# Minibinder variants against FtsE

The target was the bacterial cell division ATP-binding protein FtsE.

Target sequence: MLEVSGVDKSFHLPDTGRVMVLNQVGFSLEAGTTLSITGHSGSGKTTLLSLIAGLDIPDAGEIRVNGIDICTLNEAELTRYRAASISMIFQSFHLMPHLTAAENISLPLEILRQDRIHERTQSLLEQVGLTHRARHLPGQLSGGECQRVAIARALIVEPALILADEPTGNLDTDTGKKVADLLFNLVETRRKTLVVVTHNQDLAARCRETKILSRGILA

Starting binder: MTEEEKEDLRLFKKFILLVEEMEKNKNNPSFMAIYGDFAKVAVEAFKNFPELKEELGKALEEVEQ

Here is the predicted structure of the unmutated complex.
């Protein structure tokens, strides 16, 4: 499913010069499996996730998703990869403020011109426990409810790979546990592949595999 | 109007809202990671009303600068 091989990444910063962020990072993940990548801030977690998402290009190595090296894709192919093959969940919810919960969830399907949009949207609203909030705007939702909408939005396109960056980081502990329970239940029942980057050890423990990123080296 | 034309008009209305939010968040990498490519796909999927499609394409180019 996901194969990361010999990945290097450096940045040039005005005040410090060249900073190596990832150093020969490699791992593989089978389809339907969940992986957490832990480490402290500045360890390279978000950089690695951005490379897997095709938002940036590694300095060396390759990243394969379902056998396709995403580092070889042209701009049009990368656009389709990011829009249809992966979904991202962030600490920030990024809901469209003038769209209801249902409309936020359905938007990716409408853009991709897929079918059975109302049925699929309703099904996910039920699965995230928000049927009673379907017509509410994000300003009328709690943080936990907003993240449930964001999770549903990410899942409705049925991506090959879900990438989550601190998905409960804006939530208090009790709300975060409930949202994490929802995320992992949906991922497992749908047999989706998930990579989570987080410093939260309780969240990381929910994944079937855990790896630690320290000073650019994955273990 | 055909059903396809009705869908294009509905998509156009939602695309305008999307572009407005993208302008407000163009310097937010995580926001753009979620929505930036959806906007490109939406323009390419637009099948009718070539004036509106061109206008959407120009609006998207301005946000992405």

All structures and binding changes were computed predictions, and none was checked by measurement.

## Candidate 1: I34L

I34L replaced an isoleucine on binder helix 2 that lay against target F90, H94 and R153. Predicted affinity stayed about the same, so the starting design remained the running best. Leucine kept F90 and H94 and traded R153 for target M88, suggesting that either hydrophobic shape fitted.

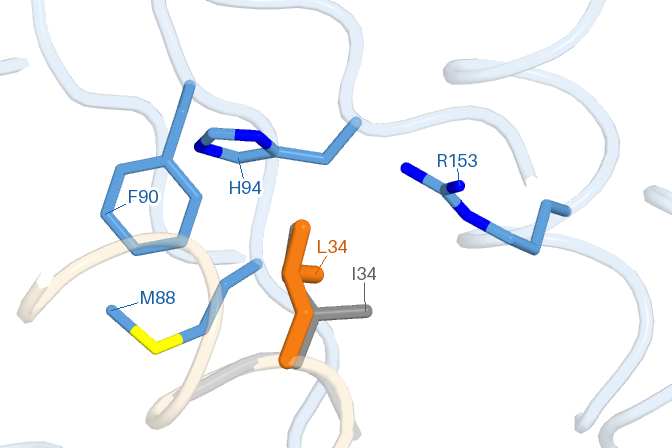
I34L beside target M88, F90, H94 and R153, with the old side chain gray, the new one orange and target residues blue. Here and below, any dashes link polar atoms that lie close in one sampled model; the discussion ignores those that don't recur across predictions.

## Candidate 2: E21D+D37P+F46I

Binder E21, on helix 1, touched target M96 and P97. On helix 2, D37 hydrogen-bonded to target T79 and formed a salt bridge with R82, while binder F46 grazed target R113. The variant lost predicted affinity.

D21 reached only M96, I46 had no lasting contact, and P37 rested on target R82 and A83 without polar bonds. Those lost bonds, or proline straining the helix, may have mattered, but no swap was isolated.

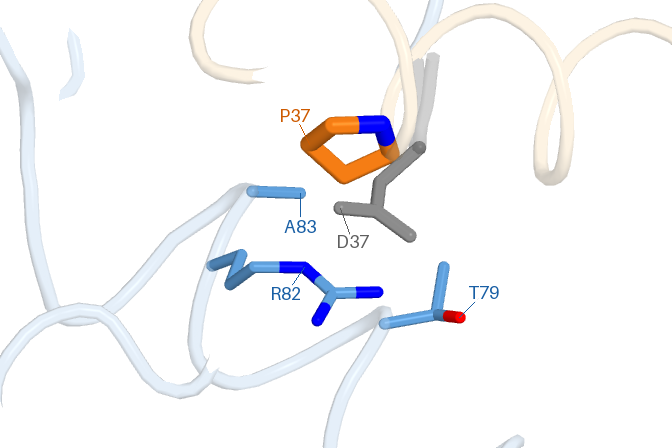
D37P with target T79, R82 and A83.

## Candidate 3: S30L

Binder S30, on helix 2, sat against target F90 and hydrogen-bonded to H94. On this prediction, S30L made binding weaker. Leucine kept F90 but could not form the hydrogen bond, and neighbouring binder F31 lost its backbone bond to H94. A small polar side chain probably suited this spot better.

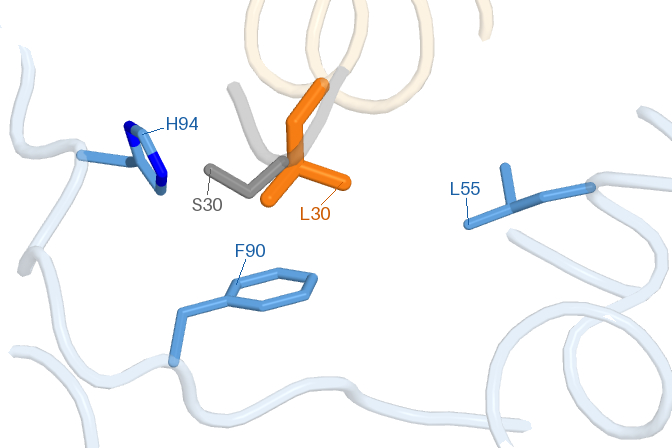
S30L near target L55, F90 and H94.

## Candidate 4: I34Q+F38G+A42V

Along binder helix 2, I34 touched target F90, H94 and R153; F38 lay against target A83, P108 and I111; and A42 met I111. Modelled target engagement fell relative to the running best.

Q34 hydrogen-bonded to R153 but left F90 and H94, G38 hardly reached I111, and V42 kept its contact. Lost hydrophobic packing was a likely cause, though the swaps' effects could not be separated.

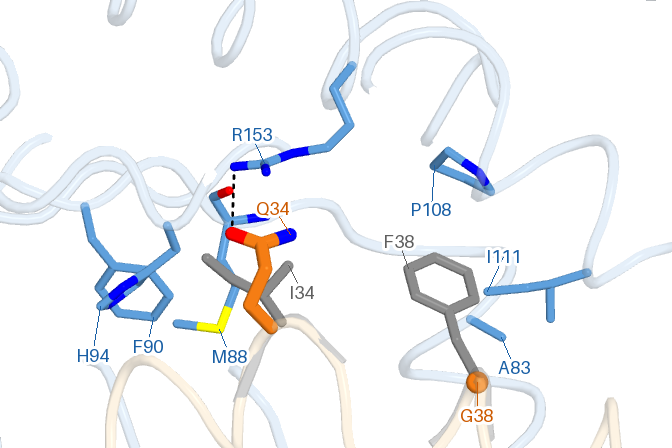
I34Q+F38G among target A83, F90, H94, P108, I111 and R153.

## Candidate 5: F31L

Binder F31, on helix 2, rested on target H94 and M96, and its backbone hydrogen-bonded to H94. The predicted affinity of F31L came out behind the running best. Leucine still touched H94 but lost M96 and the backbone bond, suggesting that the larger ring helped seat the helix against this target loop.

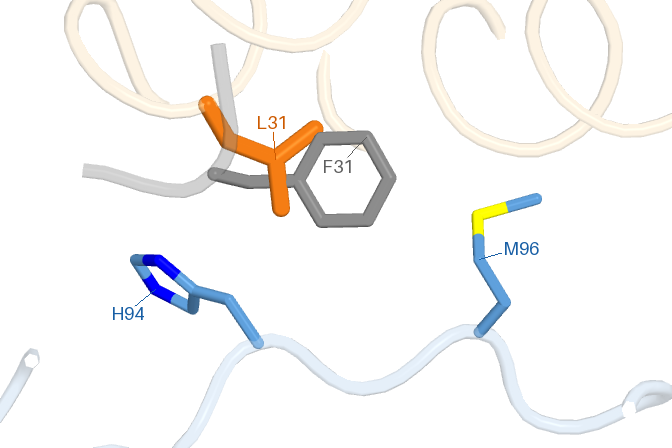
F31L beside target H94 and M96.

## Candidate 6: S30W

S30W replaced the binder serine that touched target F90 and bonded to H94. The binder's modelled hold was much weaker. Tryptophan touched target T46, F90 and H94, but as with leucine, the hydrogen bonds from binder positions 30 and 31 to H94 disappeared. Added bulk apparently could not make up for them.

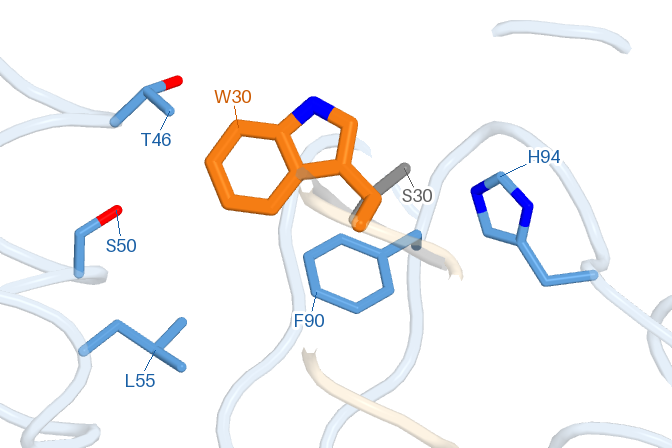
S30W with target T46, S50, L55, F90 and H94.

## Candidate 7: I34L+K40P+V41M

I34L, beside target F90, H94 and R153, returned with two more helix 2 swaps. Binder K40 touched target T79 near the like-charged R82, and binder V41 touched target I111. Predicted affinity stayed roughly level, and the swaps were not kept.

L34 again traded R153 for target M88, P40 had no stable contact, and M41 added target T79 and A83. Gains and losses may have cancelled.

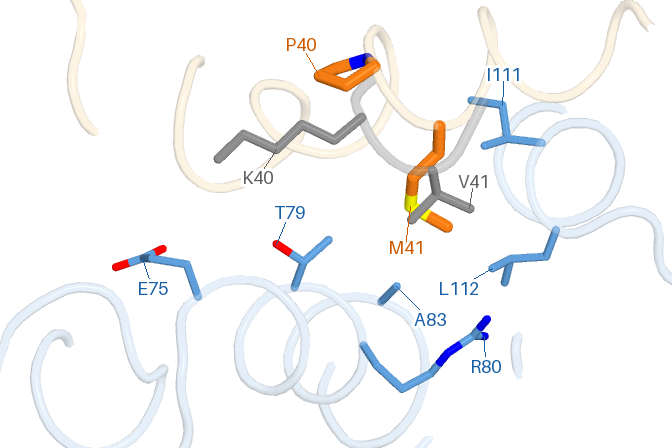
K40P+V41M near target E75, T79, R80, A83, I111 and L112.

## Candidate 8: F31T

F31T removed the binder ring that lay against target H94 and M96. The variant lost a great deal of predicted affinity. Threonine hydrogen-bonded to H94 but gave up the packing on both residues, and binder S30 lost its own bond to H94. Together with F31L, this suggested a need for a large hydrophobic side chain.

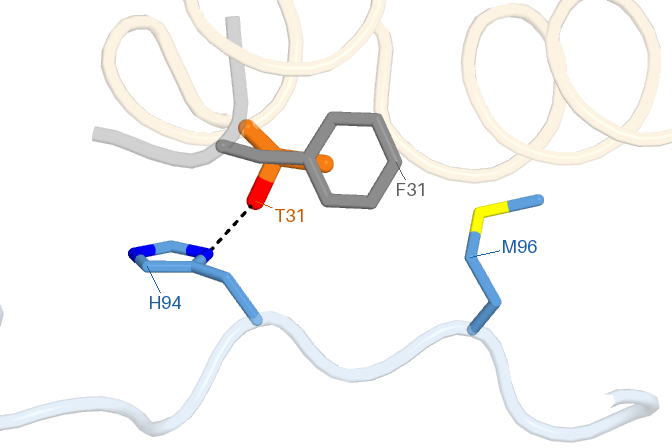
F31T beside target H94 and M96.

## Candidate 9: L11D+S30Y+F38V

Binder L11, on helix 1, touched target I111; S30 met target F90 and H94; and F38 covered target A83, P108 and I111. On this prediction, the swaps made binding far weaker.

D11 formed a salt bridge with target R113, V38 kept only I111, and Y30, like tryptophan, reached target T46 while the bonds from positions 30 and 31 to H94 vanished. Bulk at 30 plausibly contributed, though its share was unknown.

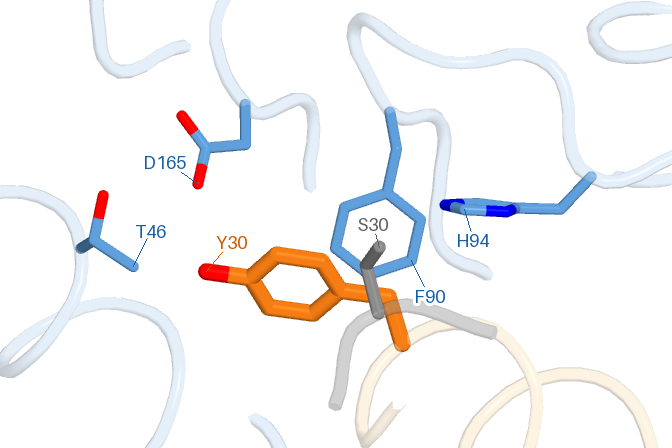
S30Y with target T46, F90, H94 and D165.

## Candidate 10: L18M

Binder L18, on helix 1, touched target M96. L18M improved modelled target engagement, and the variant became the running best.

Methionine kept M96 and also reached target I111. Binder F15 gained target L107 and I111, while binder L11 and K14 lost some packing. The longer, flexible side chain probably spanned this hydrophobic patch better.

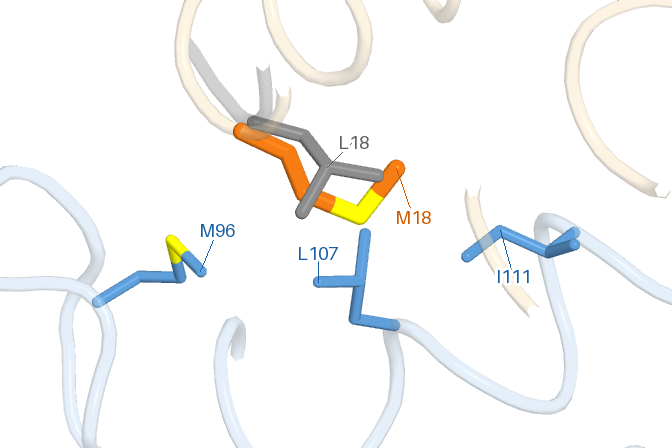
L18M among target M96, L107 and I111.

## Candidate 11: V41A

In the running best, now carrying L18M, binder V41 touched target R80 and I111. The predicted affinity of V41A came out behind. Alanine only brushed I111, and binder F38 lost target A83, so a methyl group was probably too small to fill the space.

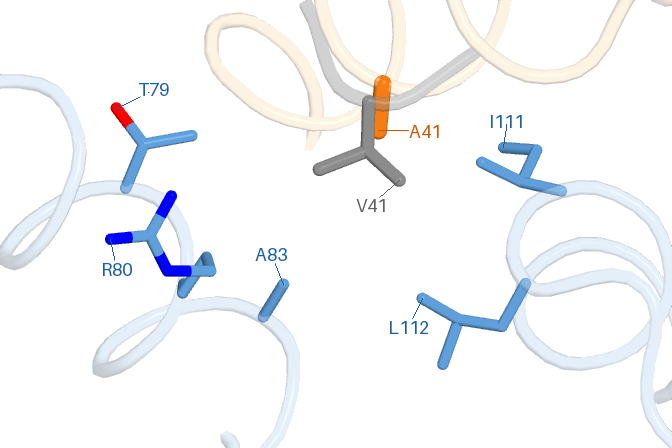
V41A near target T79, R80, A83, I111 and L112.

## Candidate 12: F38V

F38V, this time alone, replaced the binder ring lying against target A83, P108 and I111. The binder's modelled hold was weaker. Valine kept A83 and I111 but missed P108, and binder F15 lost target L107. The site seemed to need size as well as hydrophobicity.

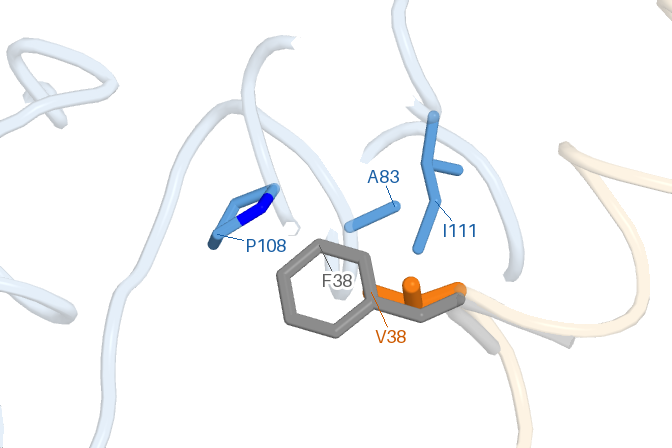
F38V with target A83, P108 and I111.

## Candidate 13: E4R+A33M+I34N

Binder E4, on helix 1, had no regular partner. On helix 2, A33 touched target L55 and F90, and I34 touched target F90, H94 and R153. With these swaps, affinity was predicted to decrease.

R4 stayed out of contact, M33 added target M88, and N34 kept only F90. As in candidate 4, a polar residue at 34 may have cost packing, but neither case tested it alone.

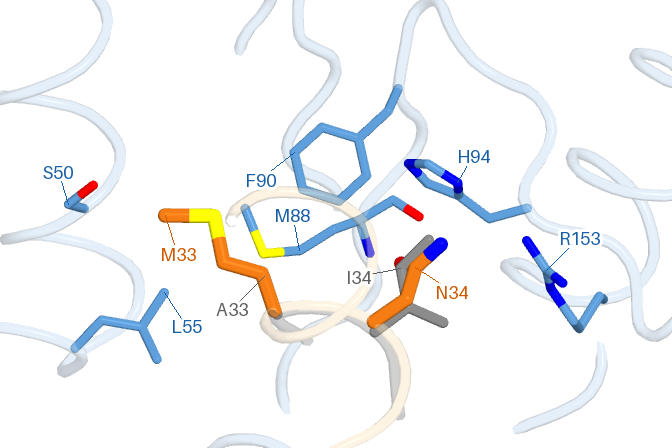
A33M+I34N among target L55, M88, F90, H94 and R153.

## Candidate 14: M18R

M18R replaced the binder methionine spanning target M96 and I111. The variant suffered a large loss of predicted affinity. It could not be placed reliably on the target, so there were no contacts to explain the result. Burying a charge in a hydrophobic patch was a plausible cause.

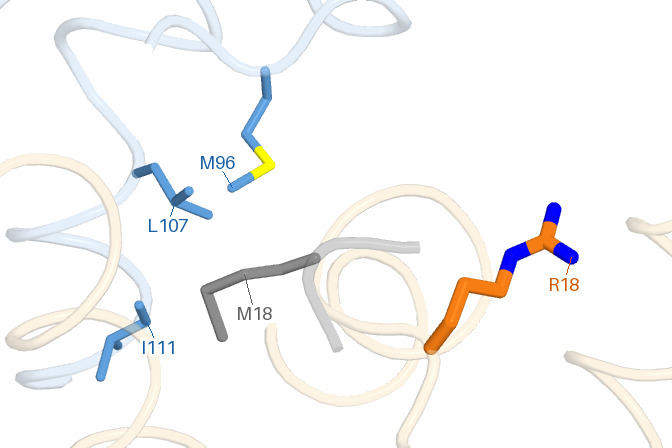
M18R overlaid on the earlier design's pose, with target M96, L107 and I111.

## Candidate 15: A45S

Binder A45, on helix 2, rested against target R113. On this prediction, A45S made binding stronger, and it joined L18M in the running best. Serine kept the contact and added a hydrogen bond to R113, while binder K14 regained target L107. The small hydroxyl probably gave the arginine a partner without crowding it.

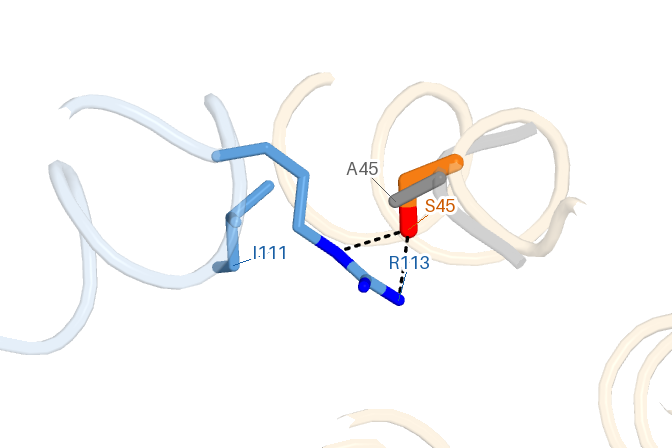
A45S beside target I111 and R113.

## Candidate 16: D8E+G36T+E64L

Binder D8, on helix 1, formed a salt bridge with target R113, whereas G36 on helix 2 and E64 on helix 3 had no lasting target contact. Predicted affinity came out ahead of the running best, and all three swaps were carried forward.

E8 kept the bridge, and T36 and L64 stayed off the target. Binder F15 gained target E110, and binder S45 added a backbone bond to R113. Glutamate's reach or a firmer helix without glycine may have helped, but the contacts did not settle the cause.

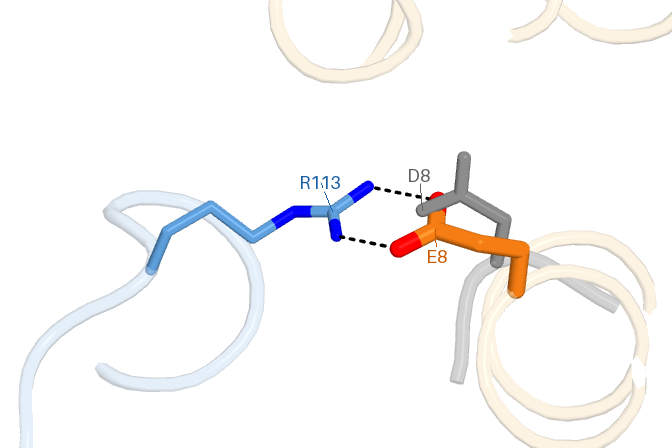
D8E with target R113.

## Candidate 17: M18L+T36G+F38Q

Binder M18 touched target M96 and I111, T36 had no steady partner, and F38 lay against target A83, P108 and I111. The variant's modelled hold was weaker, so the running best stood.

L18 lost I111, Q38 kept only I111, G36 remained out of contact, and binder E8 lost its bridge to target R113. Thinner hydrophobic packing fitted the earlier single swaps at 18 and 38, though the blame could not be divided.

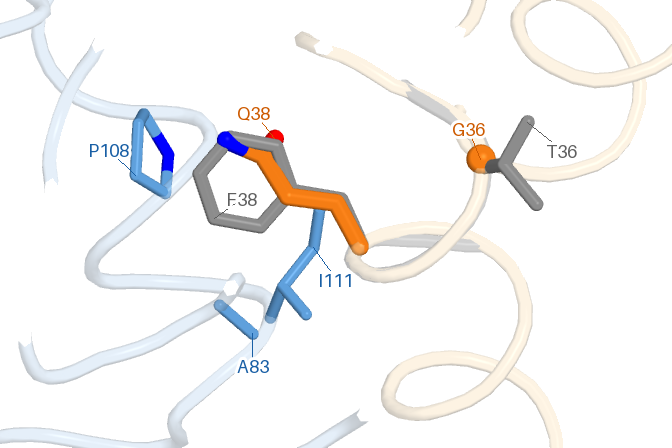
T36G+F38Q with target A83, P108 and I111.

## What the predictions favor

The best design overall was candidate 16, carrying D8E+L18M+G36T+A45S+E64L. It was predicted to bind far better than the start.

Final sequence: MTEEEKEELRLFKKFILMVEEMEKNKNNPSFMAIYTDFAKVAVESFKNFPELKEELGKALEEVLQ

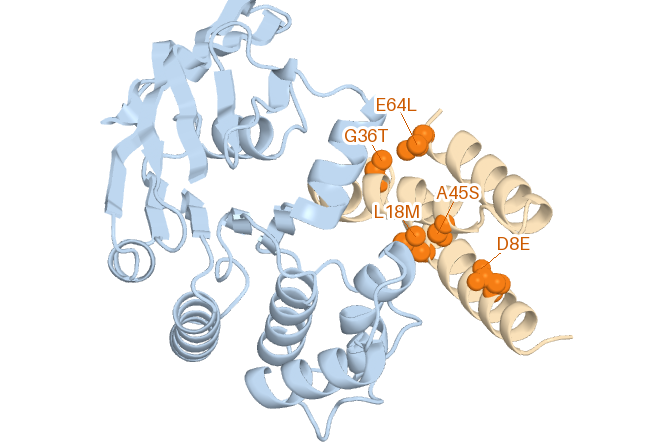
The final complex, with the target pale blue, the binder pale orange and side chains that differ from the start as orange spheres.

Binder helices 1 and 2 carried the interface. Around target F90, H94 and M96, the predictions favored a small hydrogen-bonding serine at binder position 30, phenylalanine at 31, and isoleucine or leucine at 34. Binder Y35 bonded to target H94 and R153 but was never varied.

Around target I111, they favored hydrophobic side chains with enough reach: methionine at 18, phenylalanine at 38, and valine over alanine at 41. The target's arginines took polar partners, with an acid at 8 and serine at 45 facing R113, and aspartate at 37 facing R82.

The predictions argued against bulk at 30, smaller side chains at 31, 38 or 41, and arginine at 18. Polar residues at 34 and proline at 37 also looked unfavorable, though they were tried only alongside other swaps.